# Mutating a minibinder against a Lactobacillales amidase

The target is an amidase from Lactobacillales, or possibly one domain of it: MISDVLLVIDLQNGVCHSNGDIDHLSELVENTNSIIQSYRIAHRPITFIRHHEEGLEQGSSAWQLLPGIDQRPTDTFLGKTHASSFFHTNLMSTFEEINAKSIEICGAQTEYCIDATVKFAHGLGFQVQMKKGATSTYDNAYMTASQTISFFETIWKDRYLKLY

The starting design is a helical minibinder: GEDGELDEEEKKQLFKQLLKKNFKKEKKKYYAYVEEYGDEYSEEELKDMYREAAAKARSEAYEQYEAEVERRRQQ

Folding the sequences together gives this model.
Amino acid sequence: MISDVLLVIDLQNGVCHSNGDIDHLSELVENTNSIIQSYRIAHRPITFIRHHEEGLEQGSSAWQLLPGIDQRPTDTFLGKTHASSFFHTNLMSTFEEINAKSIEICGAQTEYCIDATVKFAHGLGFQVQMKKGATSTYDNAYMTASQTISFFETIWKDRYLKLY
Amino acid sequence: GEDGELDEEEKKQLFKQLLKKNFKKEKKKYYAYVEEYGDEYSEEELKDMYREAAAKARSEAYEQYEAEVERRRQQ
Repeated sequence: MISDVLLVIDLQNGVCHSNGDIDHLSELVENTNSIIQSYRIAHRPITFIRHHEEGLEQGSSAWQLLPGIDQRPTDTFLGKTHASSFFHTNLMSTFEEINAKSIEICGAQTEYCIDATVKFAHGLGFQVQMKKGATSTYDNAYMTASQTISFFETIWKDRYLKLY
Repeated sequence: GEDGELDEEEKKQLFKQLLKKNFKKEKKKYYAYVEEYGDEYSEEELKDMYREAAAKARSEAYEQYEAEVERRRQQ
């Protein structure tokens, strides 16, 4: 099932290698590229979001997308400085230009930028979908990365998005 | 080679130009059609038709982009 736009959030060197490798990194990259390919076949837009802040400066190696991610000059690239990809960015206007109704979301980190963007998208009226396991994060003081991913997928499913 | 081959920034600009051109073309066709026949459709149907016009514009732009990149590579 192909949405109007694919949104790939923060799959950057500094995000995905900040405390060792982000959980299931190899699978995350492979699965993300598989999703990207389906949007290329459908000729639907793909938007890459790159977060920037101190330690993740625009143009730095840390800020660049992971080398294994299938990015192309024909894709859309937007920067952000806050958790939600909608906040203080041109993302909403890129969706308005094509009257987008649905989006697919993947990327990192599950409980931070992904959760914020999912909830913004839902609140703005978009139909959201996500592939199970399409986000990742790190262990924290409360839960393993795997537990966090499952916990947020449980919250999101059938309340904010269709999980497939 | 580089004598005719586009670099990454040139590729980005080429695609943006082609997308803008095709989107302008498809929007013009969409609004002309809606002017004449729009009363036969619901508001939701008209919105779907606009999304399809945008998708068509992107598909055409991508095809033109690929053709031009290949033409330049062969020079």

The target site combines helical residues Arg40, Glu97 and Ile98 with loop residues Asp4, His43, Arg44, Pro45, Arg72, Pro73, Thr74, Asn99, Ala100 and Lys101. All structures and binding changes here are computed, and none is confirmed by measurement.

Each variant is compared with the baseline, the best design so far. Mutations, always in the binder, carry forward only when their variant becomes the baseline.

## K12F

Where does K12F land relative to the baseline?

Result: Far below it in predicted binding. Lys12, in binder helix 1, rests against target Pro73, and so does phenylalanine. The contacts don't explain the drop, though a rigid aromatic ring may be awkward here.

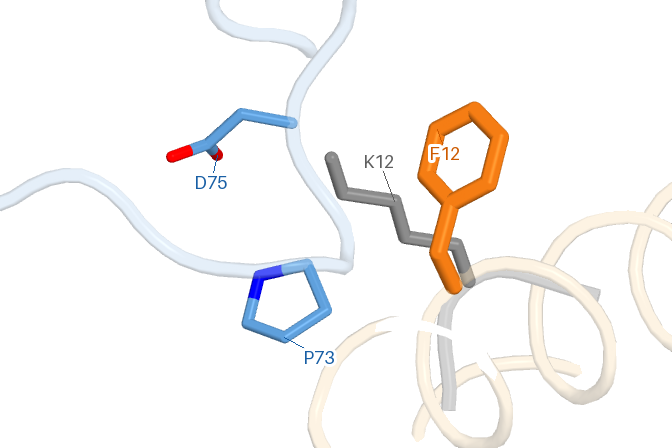
K12F beside target Pro73 and Asp75, with the old side chain gray, the new one orange and target residues blue. Only one of the repeated predictions is pictured each time, with dashes for its possible hydrogen bonds; some don't hold up in repeat predictions, and the text doesn't count them.

## E44I + D48F

How does E44I + D48F affect complex formation?

Result: It is predicted to be strongly disfavoured. In binder helix 2, Glu44 forms a salt bridge with target Lys101, which Asp48 grazes. The variant has no reliable pose. Removing negative charge beside a lysine plausibly hurts, but neither mutation can be blamed individually.

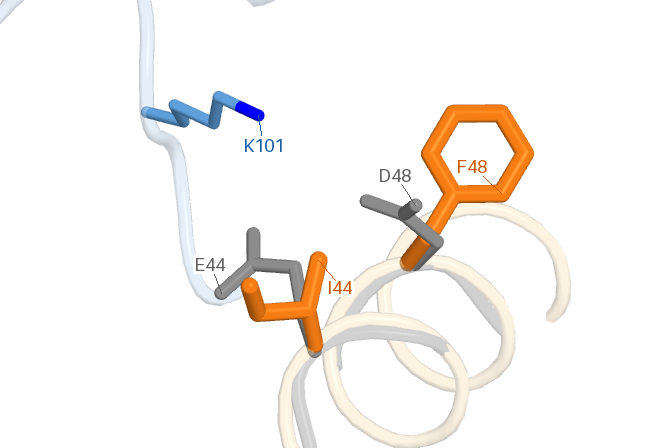
E44I + D48F near target Lys101, overlaid on the earlier pose.

## Y50N + E63Y

Is the interaction likely to be reinforced by Y50N + E63Y?

Result: No, it is likely to be badly undermined. In binder helix 2, Tyr50 hydrogen-bonds to the backbone of target Glu97 and lies against Ile98 and Asn99, while Glu63 has no lasting contact. The variant cannot be placed with confidence. Losing the ring is a plausible cause, though E63Y may contribute.

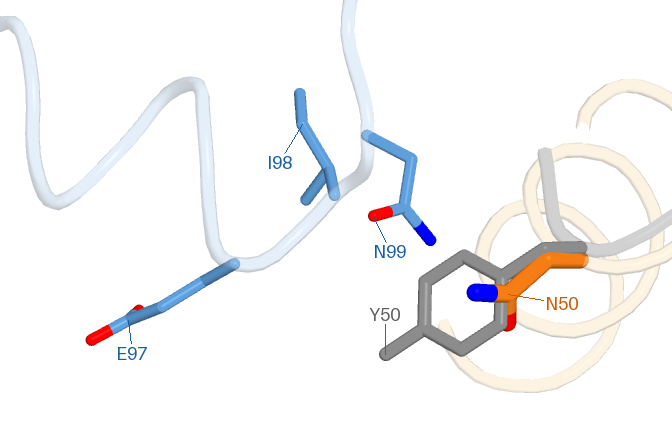
Y50N beside target Glu97, Ile98 and Asn99.

## A54R

Does A54R make this a weaker binder?

Result: Yes, much weaker in the prediction. Ala54, in binder helix 2, sits against target Ile98. With arginine, no dependable pose emerges, suggesting that a long, charged side chain cannot fit this nonpolar contact.

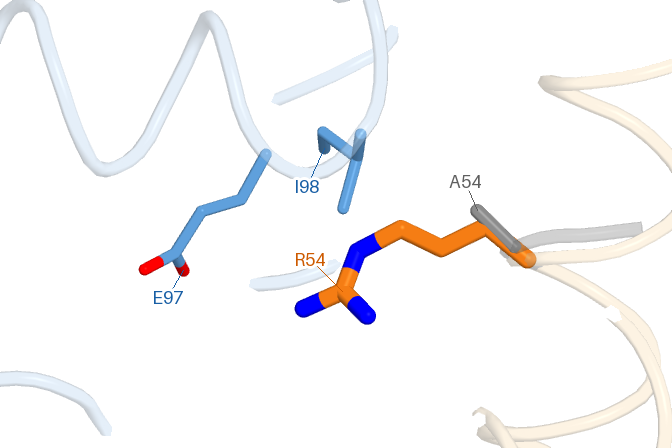
A54R near target Glu97 and Ile98, overlaid on the earlier pose.

## K12A

Does K12A render the binder less effective?

Result: No, it is predicted to bind more effectively, and becomes the baseline. Alanine keeps the contact with target Pro73, although binder Tyr62 loses Thr74. The contacts offer no clear reason for the gain, but alanine generally favours helices, and lysine's length seems unnecessary.

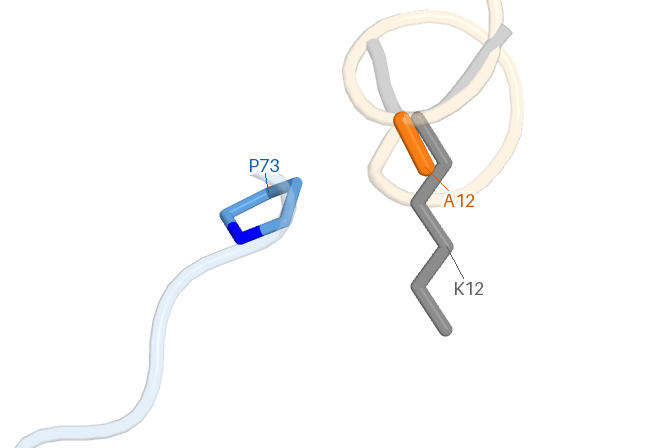
K12A beside target Pro73.

## R58F

Where does R58F land relative to the baseline?

Result: Above it in predicted binding, so the baseline now carries K12A + R58F. In binder helix 2, phenylalanine covers target His43, Arg44 and Pro45, as arginine does. A neutral ring probably suits this patch better than a positive charge next to Arg44.

Elsewhere, binder Tyr62 regains target Thr74 and binder Glu63 reaches His43. Binder Ala12 and Phe23 lose their packing against Pro73 and Glu97, respectively.

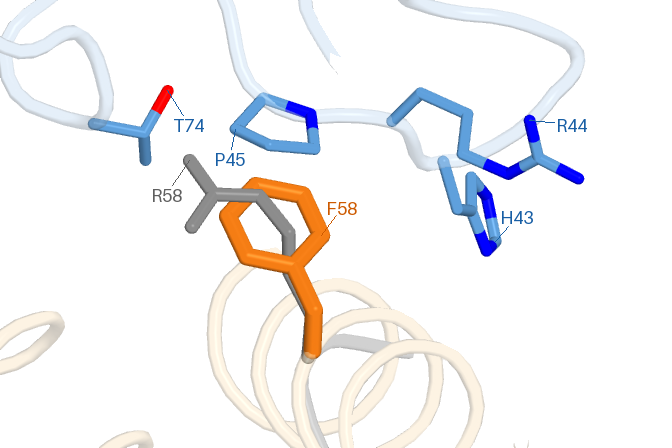
R58F with target His43, Arg44, Pro45 and Thr74.

## K11I

What does K11I do to complex formation?

Result: It is predicted to be heavily disfavoured. Lysine and isoleucine both meet target Pro73 from binder helix 1. Binder Glu8 also reaches Pro73, and binder Tyr62 trades Thr74 for a hydrogen bond to Arg72. These shifts don't clearly account for the loss.

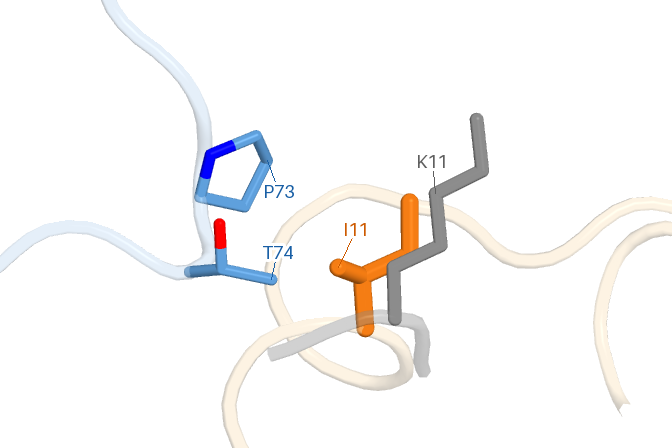
K11I near target Pro73 and Thr74.

## Y50D

Is Y50D likely to reinforce the interaction?

Result: No, it is likely to undermine it severely. Binder Tyr50 lies across target Ile98 and Asn99, whereas aspartate only brushes Asn99. As with the asparagine variant, a short polar side chain seems unable to replace the ring's broad surface.

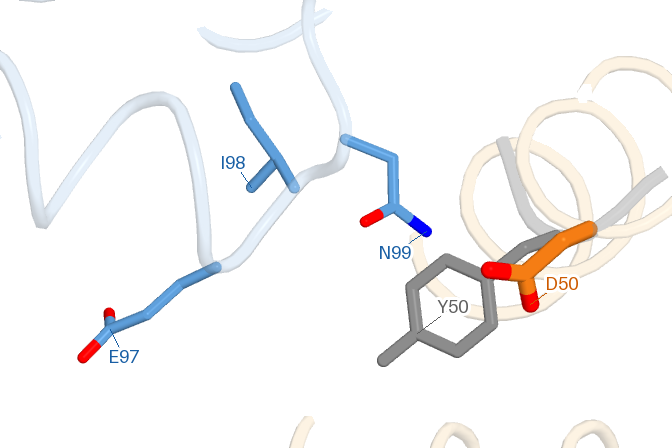
Y50D beside target Glu97, Ile98 and Asn99.

## K11R + D48A

Does K11R + D48A weaken binding?

Result: Yes, the predicted weakening is large. Binder Arg11 retains lysine's contact with target Pro73, while Ala48 gives up aspartate's marginal contact with Lys101. Either mutation could be responsible, and such modest contact changes leave the cause unclear.

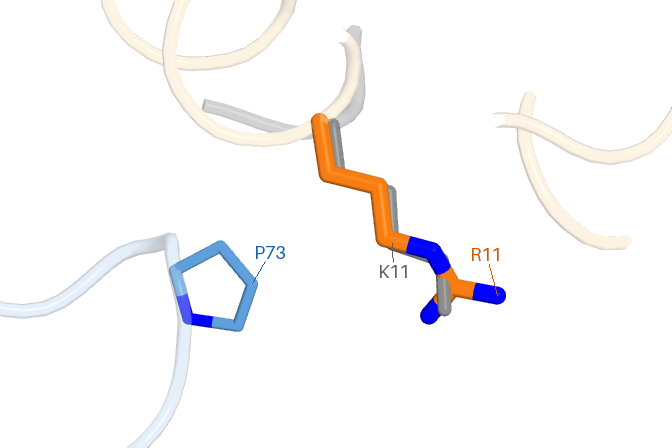
K11R beside target Pro73.

## F15Y

Does F15Y make the binder less effective?

Result: Yes, far less effective at binding, by prediction. Phe15, in binder helix 1, leans on target Thr74. Tyrosine adds only a hydroxyl, yet the pose becomes uncertain. That group may lack room or a hydrogen-bond partner.

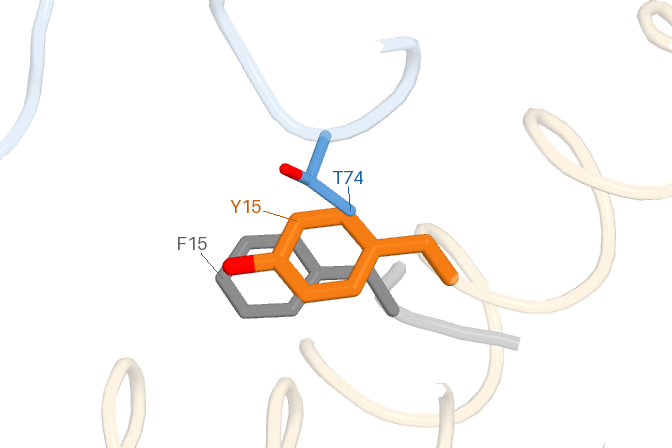
F15Y beside target Thr74.

## K47T

Where does K47T stand against the baseline?

Result: Far below it in computed binding. Lys47, in binder helix 2, only skims target Asn99, and threonine makes no consistent contact. Binder Glu44 also loses its salt bridge to Lys101, and binder Tyr50 slips off Ile98. Threonine, branched and less suited to helices, may unsettle this stretch.

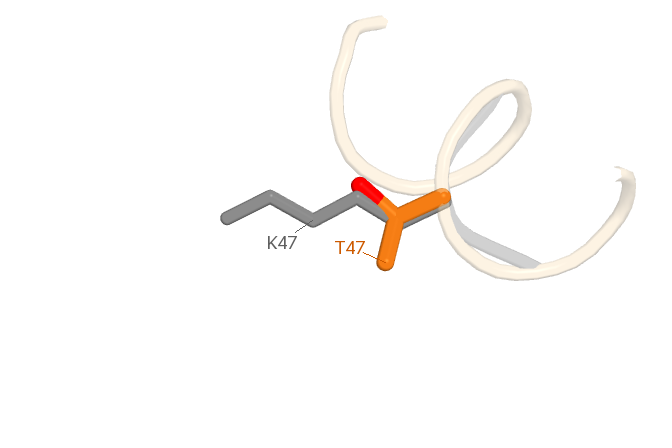
K47T, with the old binder overlaid on the new pose and no target residue near enough to draw.

## R51Q

What happens to complex formation with R51Q?

Result: It is predicted to be strongly disfavoured. Arg51, in binder helix 2, forms a salt bridge with target Asp4, hydrogen-bonds to the Asn99 backbone and presses against Asn99 and Lys101. Glutamine yields no trustworthy pose. Arginine's reach and its pairing with Asp4 apparently outweigh any repulsion from Lys101.

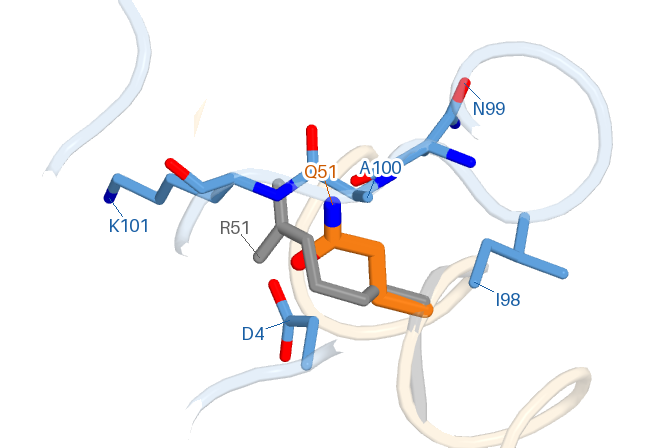
R51Q near target Asp4, Asn99 and Lys101, overlaid on the earlier pose.

## S59T

Is the interaction likely to be reinforced by S59T?

Result: No, it is likely to be greatly undermined. Ser59, in binder helix 2, touches and hydrogen-bonds to target His43. Threonine keeps the contact but loses the bond, while binder Ala12 settles back onto Pro73. The extra methyl may turn the hydroxyl away from its partner.

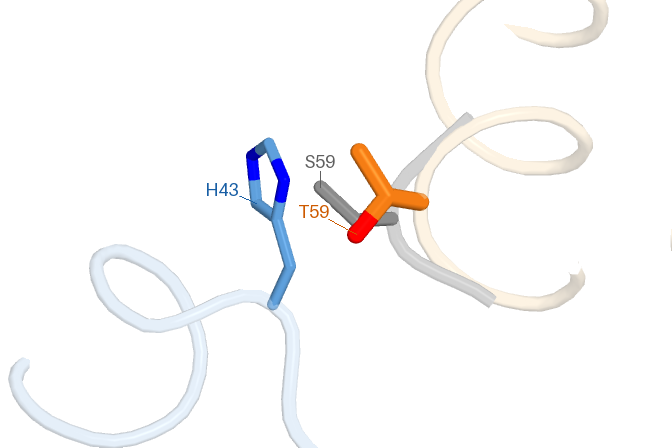
S59T beside target His43.

## R51Y

Does R51Y make this a weaker binder?

Result: Yes, it is modelled as much weaker. The binder takes a different pose, with Tyr51 against target Asn13, His17, Ser61 and Ala62 instead of Asp4, Asn99 and Lys101. Together with R51Q, this suggests that arginine helps anchor the binder at its original site.

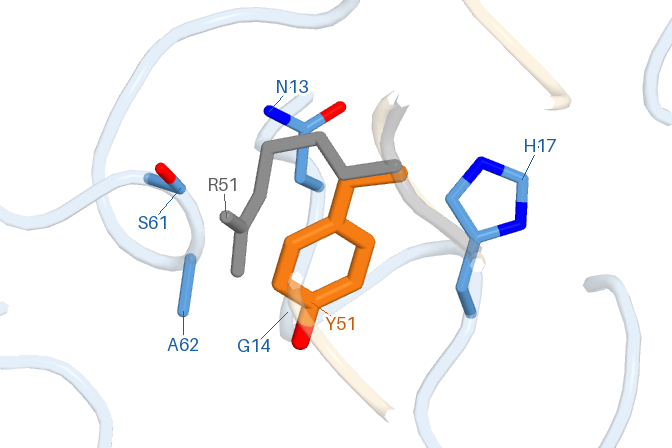
R51Y near target Asn13, His17, Ser61 and Ala62, with the old binder overlaid on the new pose.

## F58W

Does F58W render the binder less effective?

Result: Yes, it is expected to bind far less effectively. Binder Phe58 spans target His43, Arg44 and Pro45, but tryptophan keeps only Pro45. Aromatic character is apparently not enough, and the larger ring system probably fits the patch poorly.

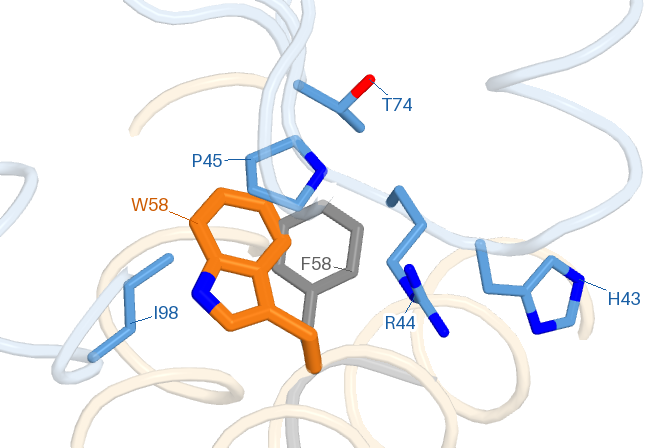
F58W with target His43, Arg44, Pro45, Thr74 and Ile98.

## Y65H

Where does Y65H land relative to the baseline?

Result: Far below it in predicted binding. Tyrosine and histidine both touch target Thr74 from binder helix 2. However, binder Tyr62 loses Thr74, while binder Glu8 gains Pro73. The smaller, more polar ring may support the packing around Thr74 less well.

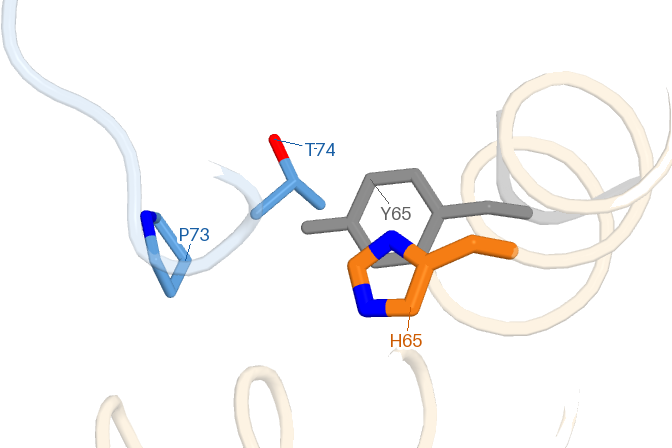
Y65H near target Pro73 and Thr74.

## A12E + A55L

How does A12E + A55L affect complex formation?

Result: It is predicted to be favoured, and the variant becomes the baseline. Binder Glu12, like alanine, only grazes target Pro73. In binder helix 2, Ala55 has no stable contact, whereas leucine reaches target Arg44. Binder Tyr62 also gains a hydrogen bond to Arg72. Leucine may help by covering the nonpolar stem of Arg44, but the two mutations' contributions cannot be separated.

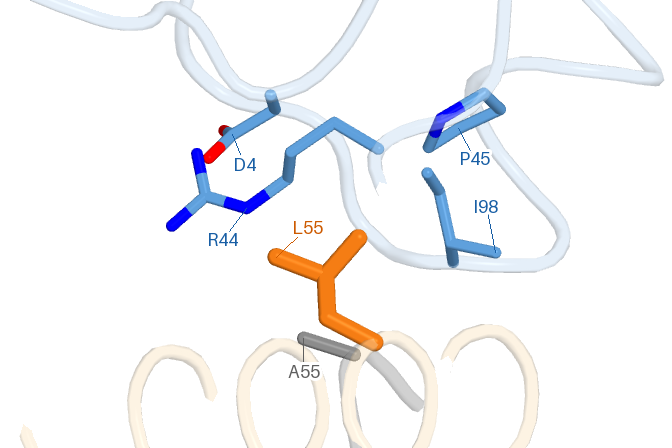
A55L with target Asp4, Arg44, Pro45 and Ile98.

## The best design

The best design differs from the start by K12E + A55L + R58F: GEDGELDEEEKEQLFKQLLKKNFKKEKKKYYAYVEEYGDEYSEEELKDMYREAALKAFSEAYEQYEAEVERRRQQ

Its predicted binding is far better than the starting design's, and its interface is modelled with confidence.

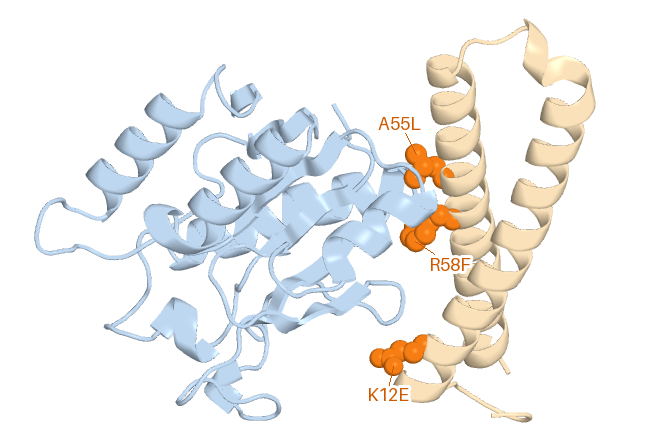
The final complex, with the target pale blue, the binder pale orange and side chains that differ from the start as orange spheres.

## What this target wants from a binder

Binder helix 2 carries most of the interface. At target His43, Arg44 and Pro45, the predictions favour phenylalanine at binder position 58 over arginine or tryptophan, and serine at 59 for its hydrogen bond to His43. Leucine at 55 adds contact with Arg44, though its benefit is seen only alongside A12E.

Around target Ile98 and Asn99, they favour a tyrosine ring at binder position 50 and a small alanine at 54. Arginine at 51 pairs with target Asp4. Acidic residues at 44 and 48 both form salt bridges with target Lys101 in the final model, although neither is tested alone.

Around target Pro73 and Thr74, the predictions favour keeping binder Lys11, Phe15 and Tyr65. Binder Tyr62, never mutated, links His43, Arg72 and Thr74. Position 12 accepts alanine or, with Leu55, glutamate.

The predictions argue against phenylalanine at 12, short polar residues at 50, arginine at 54, neutral replacements at 51 and threonine at 47. They also caution against assuming that a similar side chain is safe, since F15Y, S59T and F58W each bring a large predicted loss.